The target is 3-hydroxyacyl-CoA dehydrogenase from Bacteroidota.

Target sequence: MNIAAKGQPNQIEELRALISNHPILPFKINEIDSYDIIFDLDFDDTPEQIQHYIDLKGKLIVVGAVKVQLEEILAEVGTMPSSTIIGMNALPTFINRSLMECCALNEYDVAIANEKLKAIGIETRFVASRVGLVTPRIVCMIINEAYFTVQEGTASREDIDLGMKLGTAYPKGPFEWSQEIGLEHVYETLEALYQDTKDERYKICPLLKTEYLKGFISPAP

Starting nanobody, numbered sequentially along the chain: QVQLVESGGGLVQAGGTLKLSCAASGSIRYFRYMAWYRQAPGKQRELVASISRFGSTDYADSVKGRFTISKDNAENTLYLRMNSLKPEDTAVYYCKAARYGDGERLDYWGQGTQVTVSS

Predicted structure:
């Protein structure tokens, strides 16, 4: 079984740790027909990659689909894929977990994906195919609330992280987790949730937005 | 490889209006960030306005209320509508876009379009 992956180095490292008993090939487009399972872990940032997968046959393609809805991407293509394509929570920190959060178009894809992923040691949980899935939606909202708490002057970042870890047994404080996910992924997940729902509950803290934008300020050439 | 081409610059009298366009050679729908920068002679390039992938905008204080950034995903074009132009807006205006590819951020710049505002 030939398994290939593409994504950010930290995402690839997490996947290798998760399925350490199976070699993971670097993804190469000119070898795409040789792969049985393809992990596109940064698909959320490059969804046009769907064009490489739509006509493949007999493969399992697992794509990061937190910021995009798989159905919307496929509707824009206009045809159903010839292989099984499923979504996953591939945000950094969420890949090397005992349970992979996934979504699928239909029950046949769920059954195929479960069989193939279990064969390589991955346990899955399928949720509805919605922007944000479940875990990234909730974690990003907790991070957003932590930013509001700092902006309002209630506590420092350090005190909030400490309080969340010690007071609630959270595995990571919200600011340290935001750093490990990448602030750009947190911001873009929240923005995608707002666009998908038009619900004001996903209003992004101005401080969080400002920090996100600073990441694009380039030095003068 | 995406190419960005600016147009719409020129000479205009103070108080006038210009609309800049930045045409991309490929899809802009999933670019993480697009922006207009400007550089006056002898000065550093500065951010004028930005728009996120999902449409959230930001503006430099010097242009708030006068300039409007927008994009058209169907036409793969970024716009800057500039109203109430002042001589201090005179600069070369550059289009910037940023996206991810193969786990890295890729930045693209246009070659610039001159805007000159006469008093």
């Amino acid at each position: 079984m030939n398994i290939a992956a593409k994504g950010q180095p930290n995402q690839i490292e997490e996947l290798r740790a998760l399925i350490s008993n199976h070699p993971i090939l670097p993804f190469k487009i000119n070898e795409i027909d040789s792969y049985d399972i393809i992990f596109d872990l940064d698909f959320d940032d490059t969804p046009e990659q769907i064009q490489h997968y739509i006509d493949l046959k007999g493969k399992l393609i697992v794509v990061g689909a937190v910021k995009v809805q798989l159905e919307e991407i496929l509707a824009e293509v206009g045809t159903m894929p010839s292989s099984t394509i499923i979504g996953m929570n591939a945000l950094p920190t969420f890949i090397n977990r005992s349970l992979m959060e996934c979504c699928a178009l239909n029950e046949y894809d769920v059954a195929i994906a479960n069989e193939k992923l279990k064969a390589i040691g991955i346990e899955t949980r399928f949720v509805a195919s919605r922007v944000g899935l479940v875990t990234p939606r909730i974690v990003c909202m907790i991070i957003n609330e932590a930013y509001f708490t700092v902006q309002e002057g209630t506590a420092s970042r350090e005190d909030i992280d400490l309080g969340m870890k010690l007071g609630t047994a959270y595995p990571k404080g919200p600011f340290e987790w935001s750093q490990e996910i990448g602030l750009e992924h947190v911001y873009e997940t929240l923005e995608a949730l707002y666009q998908d729902t038009k619900d004001e509950r996903y209003k992004i803290c101005p401080l969080l937005k400002t920090e996100y934008l600073k990441g694009f300020i380039s030095p003068a050439p | 490889q995406v190419q960005l081409v600016e147009s719409g610059g020129g000479l205009v009298q103070a108080g006038g209006t210009l609309k800049l366009s930045c045409a991309a050679s490929g899809s802009i729908r999933y670019f993480r960030y697009m922006a207009w920068y400007r550089q006056a002679p002898g000065k550093q390039r500065e951010l004028v306005a930005s728009i996120s992938r999902f449409g959230s905008t930001d503006y430099a204080d010097s242009v708030k209320g006068r300039f409007t950034i927008s994009k058209d995903n169907a036409e793969n074009t970024l716009y800057l509508r500039m109203n109430s132009l002042k001589p201090e807006d005179t600069a070369v205006y550059y289009c910037k876009a940023a996206r991810y590819g193969d786990g890295e951020r890729l930045d693209y710049w246009g070659q610039g379009t001159q805007v000159t505002v006469s008093s």

All structures and binding outcomes described here are computed predictions, and none has been measured.

## Position 107 in CDR3

Does D107->S leave binding intact? No, it is predicted to impair binding severely compared with the parent (the best design so far, here the starting nanobody). The binder's D107 only grazes target S218, yet with serine the model cannot place the binder reliably. So faint a contact does not explain the loss.

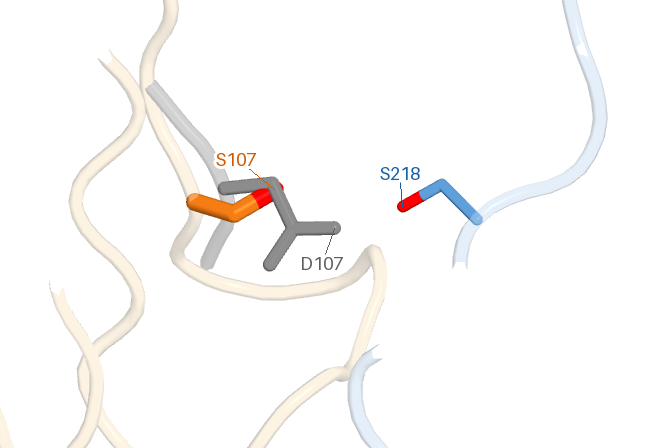
D107->S laid onto the parent's pose near target S218, with the old side chain in gray, the new one in orange and the target in blue. Here and below, any dashes link polar atoms that lie close in one sampled model; a bond that most other predictions lack is treated as absent in the text.

## Position 53 in CDR2

Is the R53->V variant predicted to bind the target more strongly? No, it appears to bind far more weakly. The binder's R53 hydrogen bonds to the backbone of target D44, and the variant has no dependable pose. Valine is short and its side chain cannot donate a hydrogen bond, which probably costs the loop an anchor.

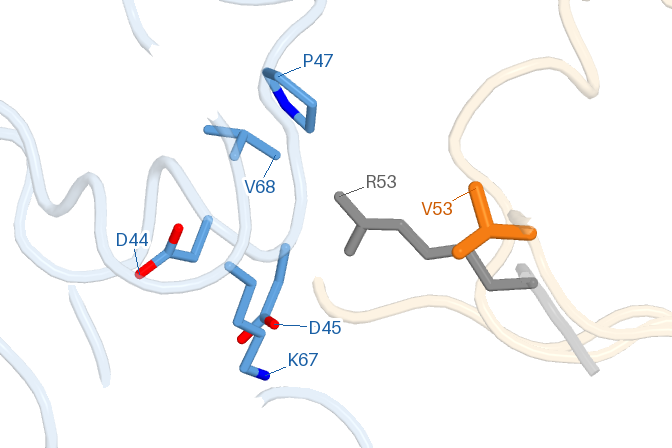
R53->V with target D44, D45, P47, K67 and V68.

## Position 55 in CDR2

True or false: the G55->N variant and the parent bind about equally? True, according to the prediction. Glycine brushes target E191, while asparagine makes no lasting contact, and binder S56 loses its backbone hydrogen bond to E191. That bond seems dispensable, but nothing is gained and the parent stays.

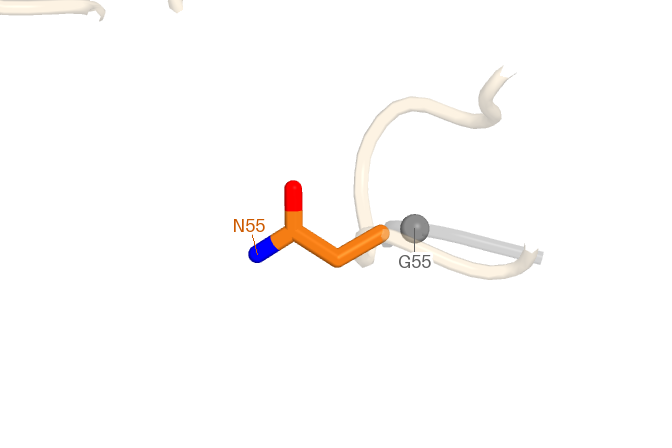
G55->N, with no target residue close enough to be drawn.

## Position 54 in CDR2

Might F54->Y make this a weaker binder? Yes, a much weaker one is predicted. The binder's F54 lies against target E188, E191, A192 and Q195, whereas tyrosine yields no trustworthy pose. It adds only a hydroxyl, so space against this helix may be tight.

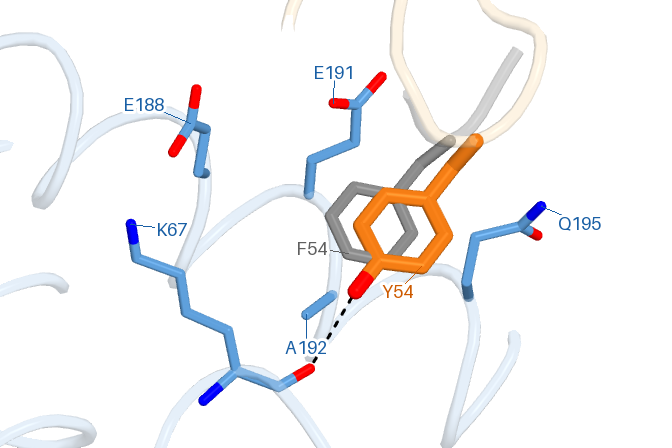
F54->Y with target E188, E191, A192 and Q195.

## Positions 54 and 100

Can the F54->M/Y100->F variant out-bind the parent? No, it falls short in the prediction. Methionine keeps the contacts with target E191, A192 and Q195 but loses E188. In CDR3, phenylalanine still rests on target Q8 and D45, but lacks the hydroxyl for tyrosine's hydrogen bond to E184. Binder S56 also loses its backbone bond to E191. Either mutation could be responsible.

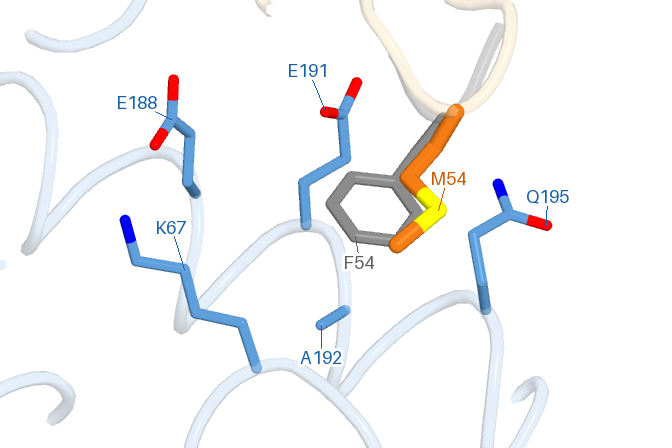
F54->M with target E188, E191, A192 and Q195.

## Positions 54 and 98

Does F54->G/A98->V weaken the interaction? No, the modelled interaction tightens greatly, and this variant becomes the parent. With the ring gone, the backbone of binder G54 hydrogen bonds to target E191 and Q195. In CDR3, V98 sits on target F216 as alanine did, with more nonpolar surface to offer. Binder Y33 gains contact with target L213, while S56 loses its backbone bond to E191.

Glycine plausibly lets CDR2 settle closer to a polar stretch of helix, and valine may suit the aromatic F216 better. Since they arrive together, neither can take the credit alone.

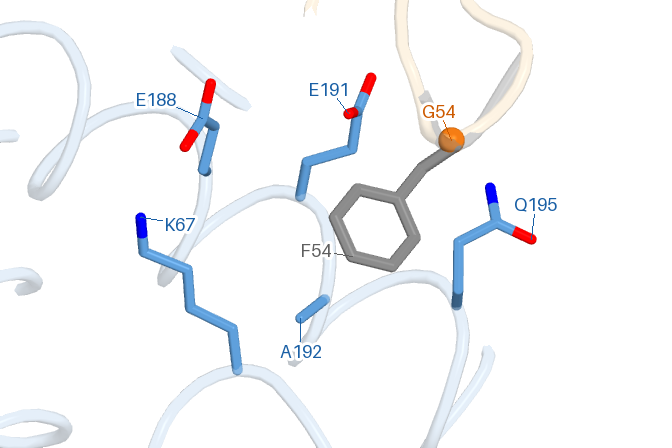
F54->G with target E188, E191, A192 and Q195.

## Positions 52 and 100

Does S52->T/Y100->R leave binding intact? No, predicted binding is badly impaired. In the parent, binder S52 in CDR2 hydrogen bonds to target E191, and Y100 lies on Q8 and D45, with a hydrogen bond to Q8. The variant docks differently: T52 touches target T46 and bonds to D42, while R100 meets E188, forms a salt bridge with E191 and bonds through its backbone to Y212. These new contacts apparently do not make up for the original arrangement.

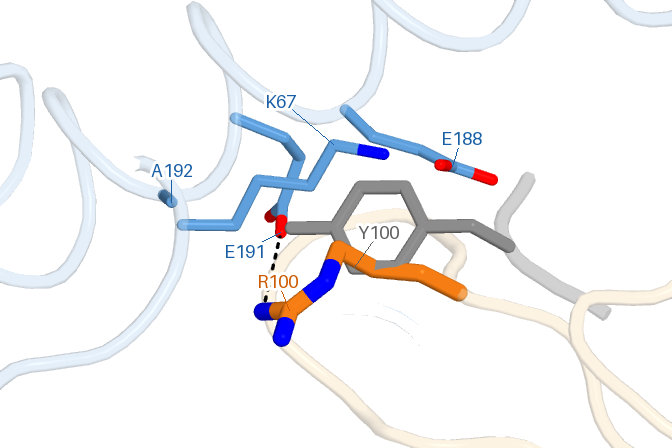
Y100->R, with the old binder laid onto the new pose, near target K67, E188, E191 and A192.

## Positions 100 and 101

Is the Y100->E/G101->R variant predicted to bind more strongly? No, it appears to bind far more weakly. The pose changes, and binder E100 only skims target Y212 in place of tyrosine's contacts with Q8 and D45. R101 finds no stable partner, where glycine lightly touched target T46. Losing the ring and bringing a negative charge toward D45 could both hurt, though the arginine may contribute too.

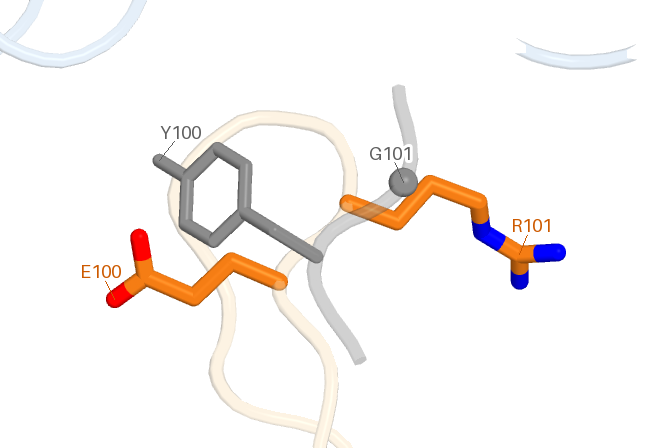
Y100->E/G101->R, with the old binder laid onto the new pose and no target residue close enough to be drawn.

## Positions 52 and 101

True or false: the S52->T/G101->K variant and the parent bind about equally? False; the variant is predicted to bind better and becomes the parent. Binder T52 keeps serine's hydrogen bond to target E191 and, with its extra methyl group, adds contact with Y187. K101 rests against target T46, which glycine hardly reached. Two hydrogen bonds disappear, from the binder's R32 backbone to target Y212 and from Y100 to target Q8. The added packing seems to outweigh them, though each mutation's share is unknown.

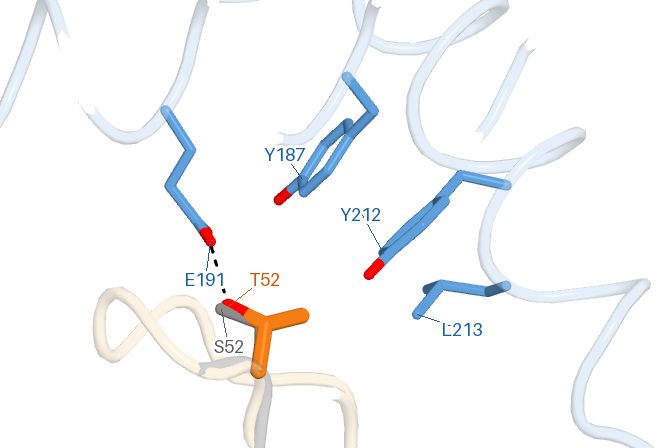
S52->T with target Y187, E191, Y212 and L213.

## Position 100 in CDR3

Might Y100->R on its own make this a weaker binder? Yes, far weaker in the model. Tyrosine's packing against target Q8 and D45 is lost, the binder docks another way, and arginine just grazes target P47. A positive charge might seem to suit D45, but the flat ring appears to matter more. This mutation could therefore account for the earlier S52->T/Y100->R result.

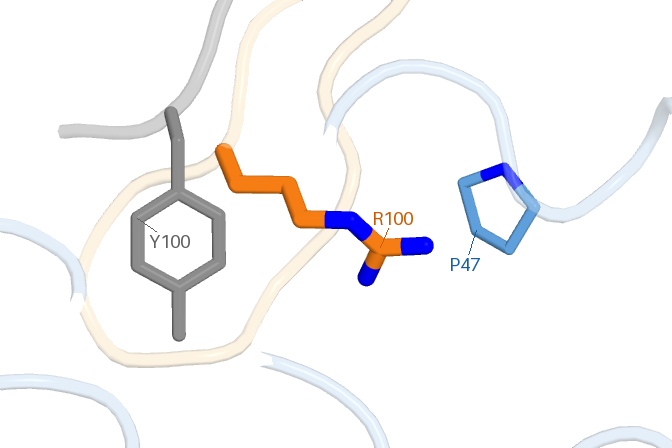
Y100->R, with the old binder laid onto the new pose, near target P47.

## Positions 32 and 53

Can the R32->Y/R53->I variant out-bind the parent? No, it is predicted to fall far short, with no reliable pose. In CDR1, binder R32 forms salt bridges with target D45 and E188 and touches F216, though it also sits near the like-charged K67. R53 supplies the bond to the target's D44 backbone. Isoleucine resembles the valine already tried at 53, so it may be enough to explain the loss, leaving the effect of Y32 unclear.

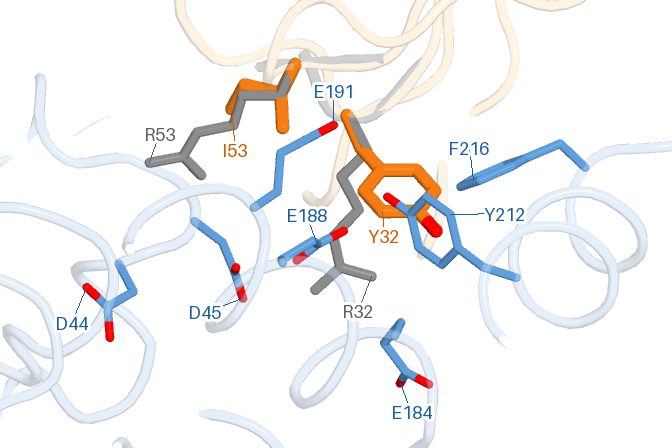
R32->Y/R53->I laid onto the parent's pose, with target D44, D45, E188 and F216.

## Position 30 in CDR1

Does Y30->R weaken the interaction? Yes, the predicted interaction weakens sharply. The binder's Y30 lies on target P47, while arginine ends up against F216 in a different pose. Aromatic rings pack well on proline, and a flexible, charged side chain is probably a poor substitute.

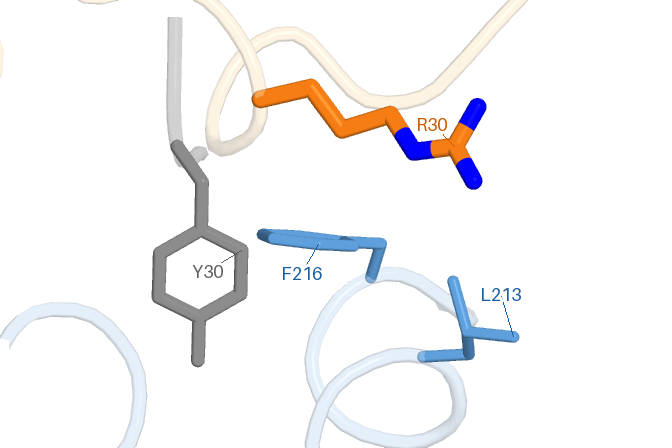
Y30->R, with the old binder laid onto the new pose, near target L213 and F216.

## Position 32 in CDR1

Does R32->A leave binding intact? Yes, and it is predicted to improve it, so this variant becomes the parent. Alanine gives up the salt bridges to target D45 and E188 but stays in contact with F216. The like-charge encounter with target K67 is gone, and binder D102 gains a backbone hydrogen bond to target D42. Arginine's bulk and its closeness to K67 may have cost more than its salt bridges returned.

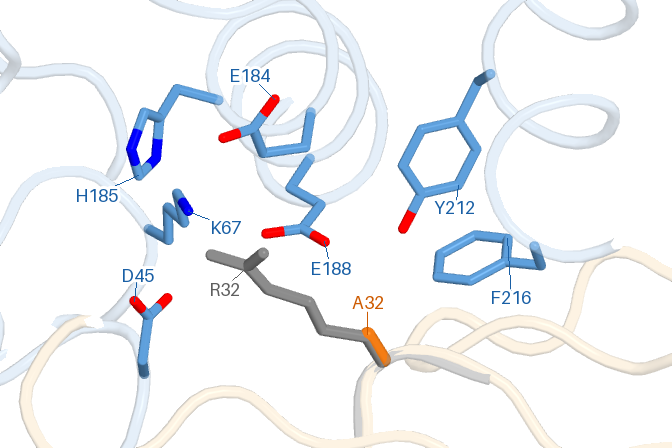
R32->A with target D45, K67, E188 and F216.

## Back to position 30

Is the Y30->D variant predicted to bind more strongly? No, it appears to bind far more weakly. Aspartate trades tyrosine's contact with target P47 for one with T46 and a hydrogen bond to the E48 backbone. The binder shifts, losing R29's salt bridge to target E72, T52's contact with Y187 and R53's bond to D44. With both charges faring poorly here, the missing ring is the likely common cause.

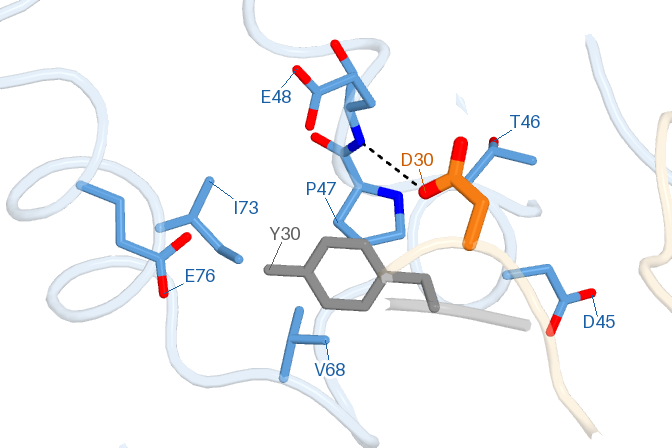
Y30->D with target T46, P47, E48 and E76.

## Positions 54 and 99

True or false: the G54->E/R99->P variant and the parent bind about equally? False; predicted binding is much worse, and no credible pose emerges. Glutamate puts a negative side chain where binder G54's backbone bonds to target E191 and Q195. Proline removes the salt bridge from binder R99 to target E48 and constrains the CDR3 backbone. Either change could be enough.

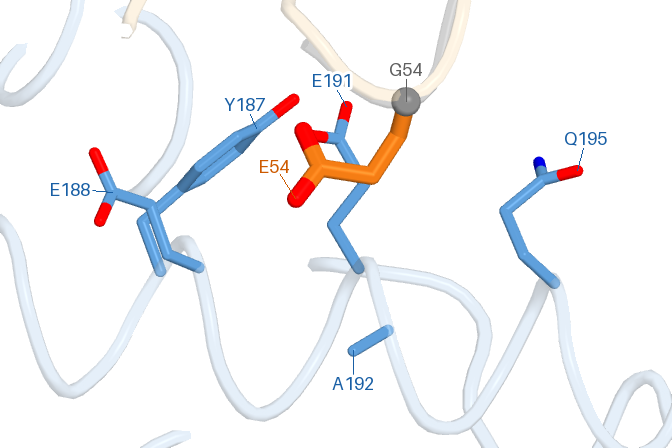
G54->E laid onto the parent's pose, with target E188, E191 and Q195.

## Positions 33 and 54

Might Y33->D/G54->N make this a weaker binder? Yes, a far weaker one is expected, and the model finds no convincing placement. In CDR1, binder Y33 covers target L213 and F216, a nonpolar patch ill suited to aspartate. Asparagine may crowd G54's close approach to target E191 and Q195. The two effects cannot be separated.

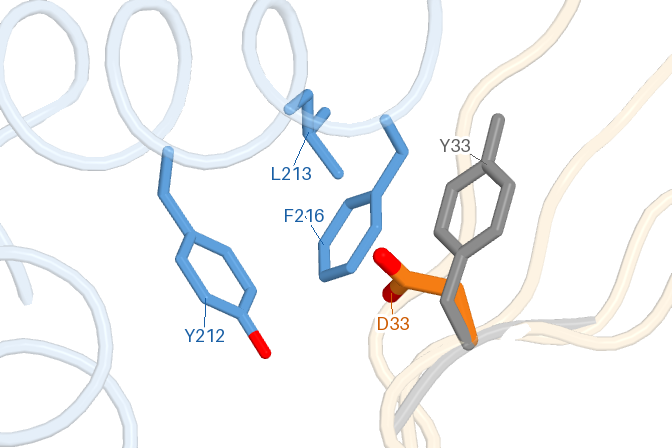
Y33->D laid onto the parent's pose, with target Y212, L213 and F216.

## Positions 29 and 105

Can the R29->H/R105->V variant out-bind the parent? No, it falls far short in the prediction and has no settled pose. In CDR1, binder R29 forms salt bridges with target E72 and E76, which the shorter, mostly neutral histidine is unlikely to keep. In CDR3, R105 lies on target F216 and hydrogen bonds to the G215 backbone, a bond valine's side chain cannot make. Either arginine, or both, may be needed.

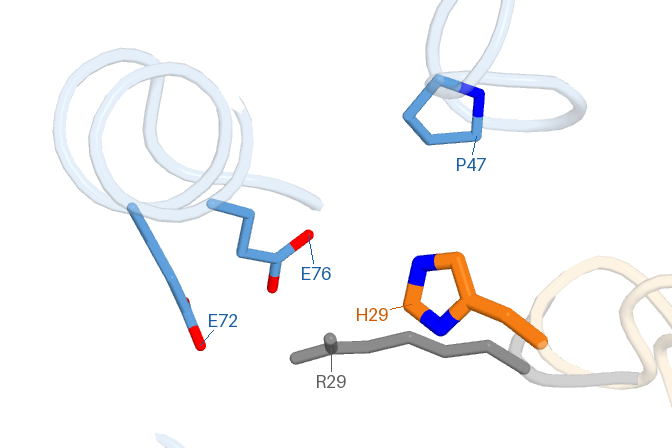
R29->H laid onto the parent's pose, with target P47, E72 and E76.

## Back to position 53

Does R53->Y weaken the interaction? Yes, it is predicted to weaken it. Tyrosine loses arginine's bond to the target's D44 backbone and only brushes E191. Binder A32 also loses contact with target F216, T52 with Y187, and D102 its backbone bond to D42. As the valine variant suggested, arginine's long reach to D44 seems to help seat the whole binder.

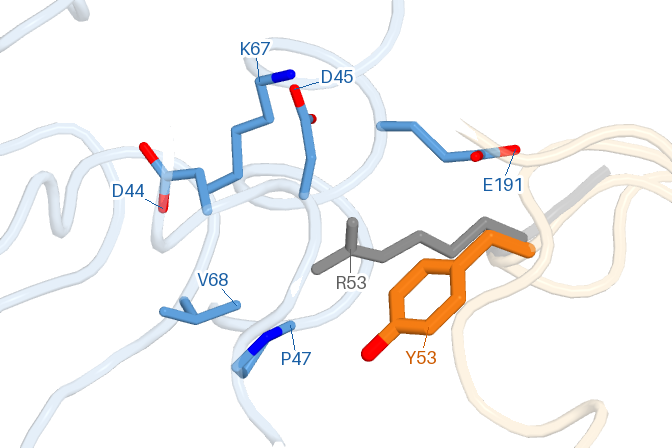
R53->Y with target D44, D45, K67 and E191.

## What the target asks of a binder

The best design carries R32->A/S52->T/F54->G/A98->V/G101->K. It is predicted to bind far better than the starting nanobody, with a confidently modelled interface.

Final sequence: QVQLVESGGGLVQAGGTLKLSCAASGSIRYFAYMAWYRQAPGKQRELVASITRGGSTDYADSVKGRFTISKDNAENTLYLRMNSLKPEDTAVYYCKAVRYKDGERLDYWGQGTQVTVSS

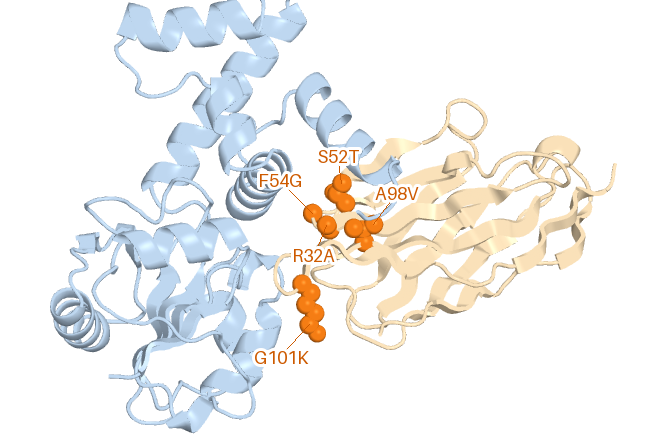
The whole final complex, with the target in pale blue, the binder in pale orange and side chains that differ from the start as orange spheres.

The predictions favor covering the target's nonpolar F216 and L213, with binder A32, Y33, V98 and R105 gathered around F216, and Y33 and D58 on L213. They also favor tyrosines at binder positions 30 and 100, lying on target P47 and D45.

Along the target helix bearing Y187, E191 and Q195, the favored design uses small residues: T52 both packs and hydrogen bonds, and G54 bonds through its backbone. Binder S56 and T57 hold target K209 nearby, and K101 adds packing on T46. The gains at 52, 54, 98 and 101 all come from paired mutations.

Arginine is favored at binder position 53, where it reaches the target's D44 backbone. The model also retains R29 against target E72 and E76 and R99 against E48, although these are only changed alongside other residues. Positive charge is not favored everywhere on this acidic surface: at position 32, near target K67, alanine does better despite losing salt bridges.

The predictions argue against charged replacements for the tyrosines at 30 and 100, against hydrophobic or aromatic replacements for R53, and probably against adding a side chain back at 54. They also favor leaving binder D107 in place, even though its contacts do not show why it matters.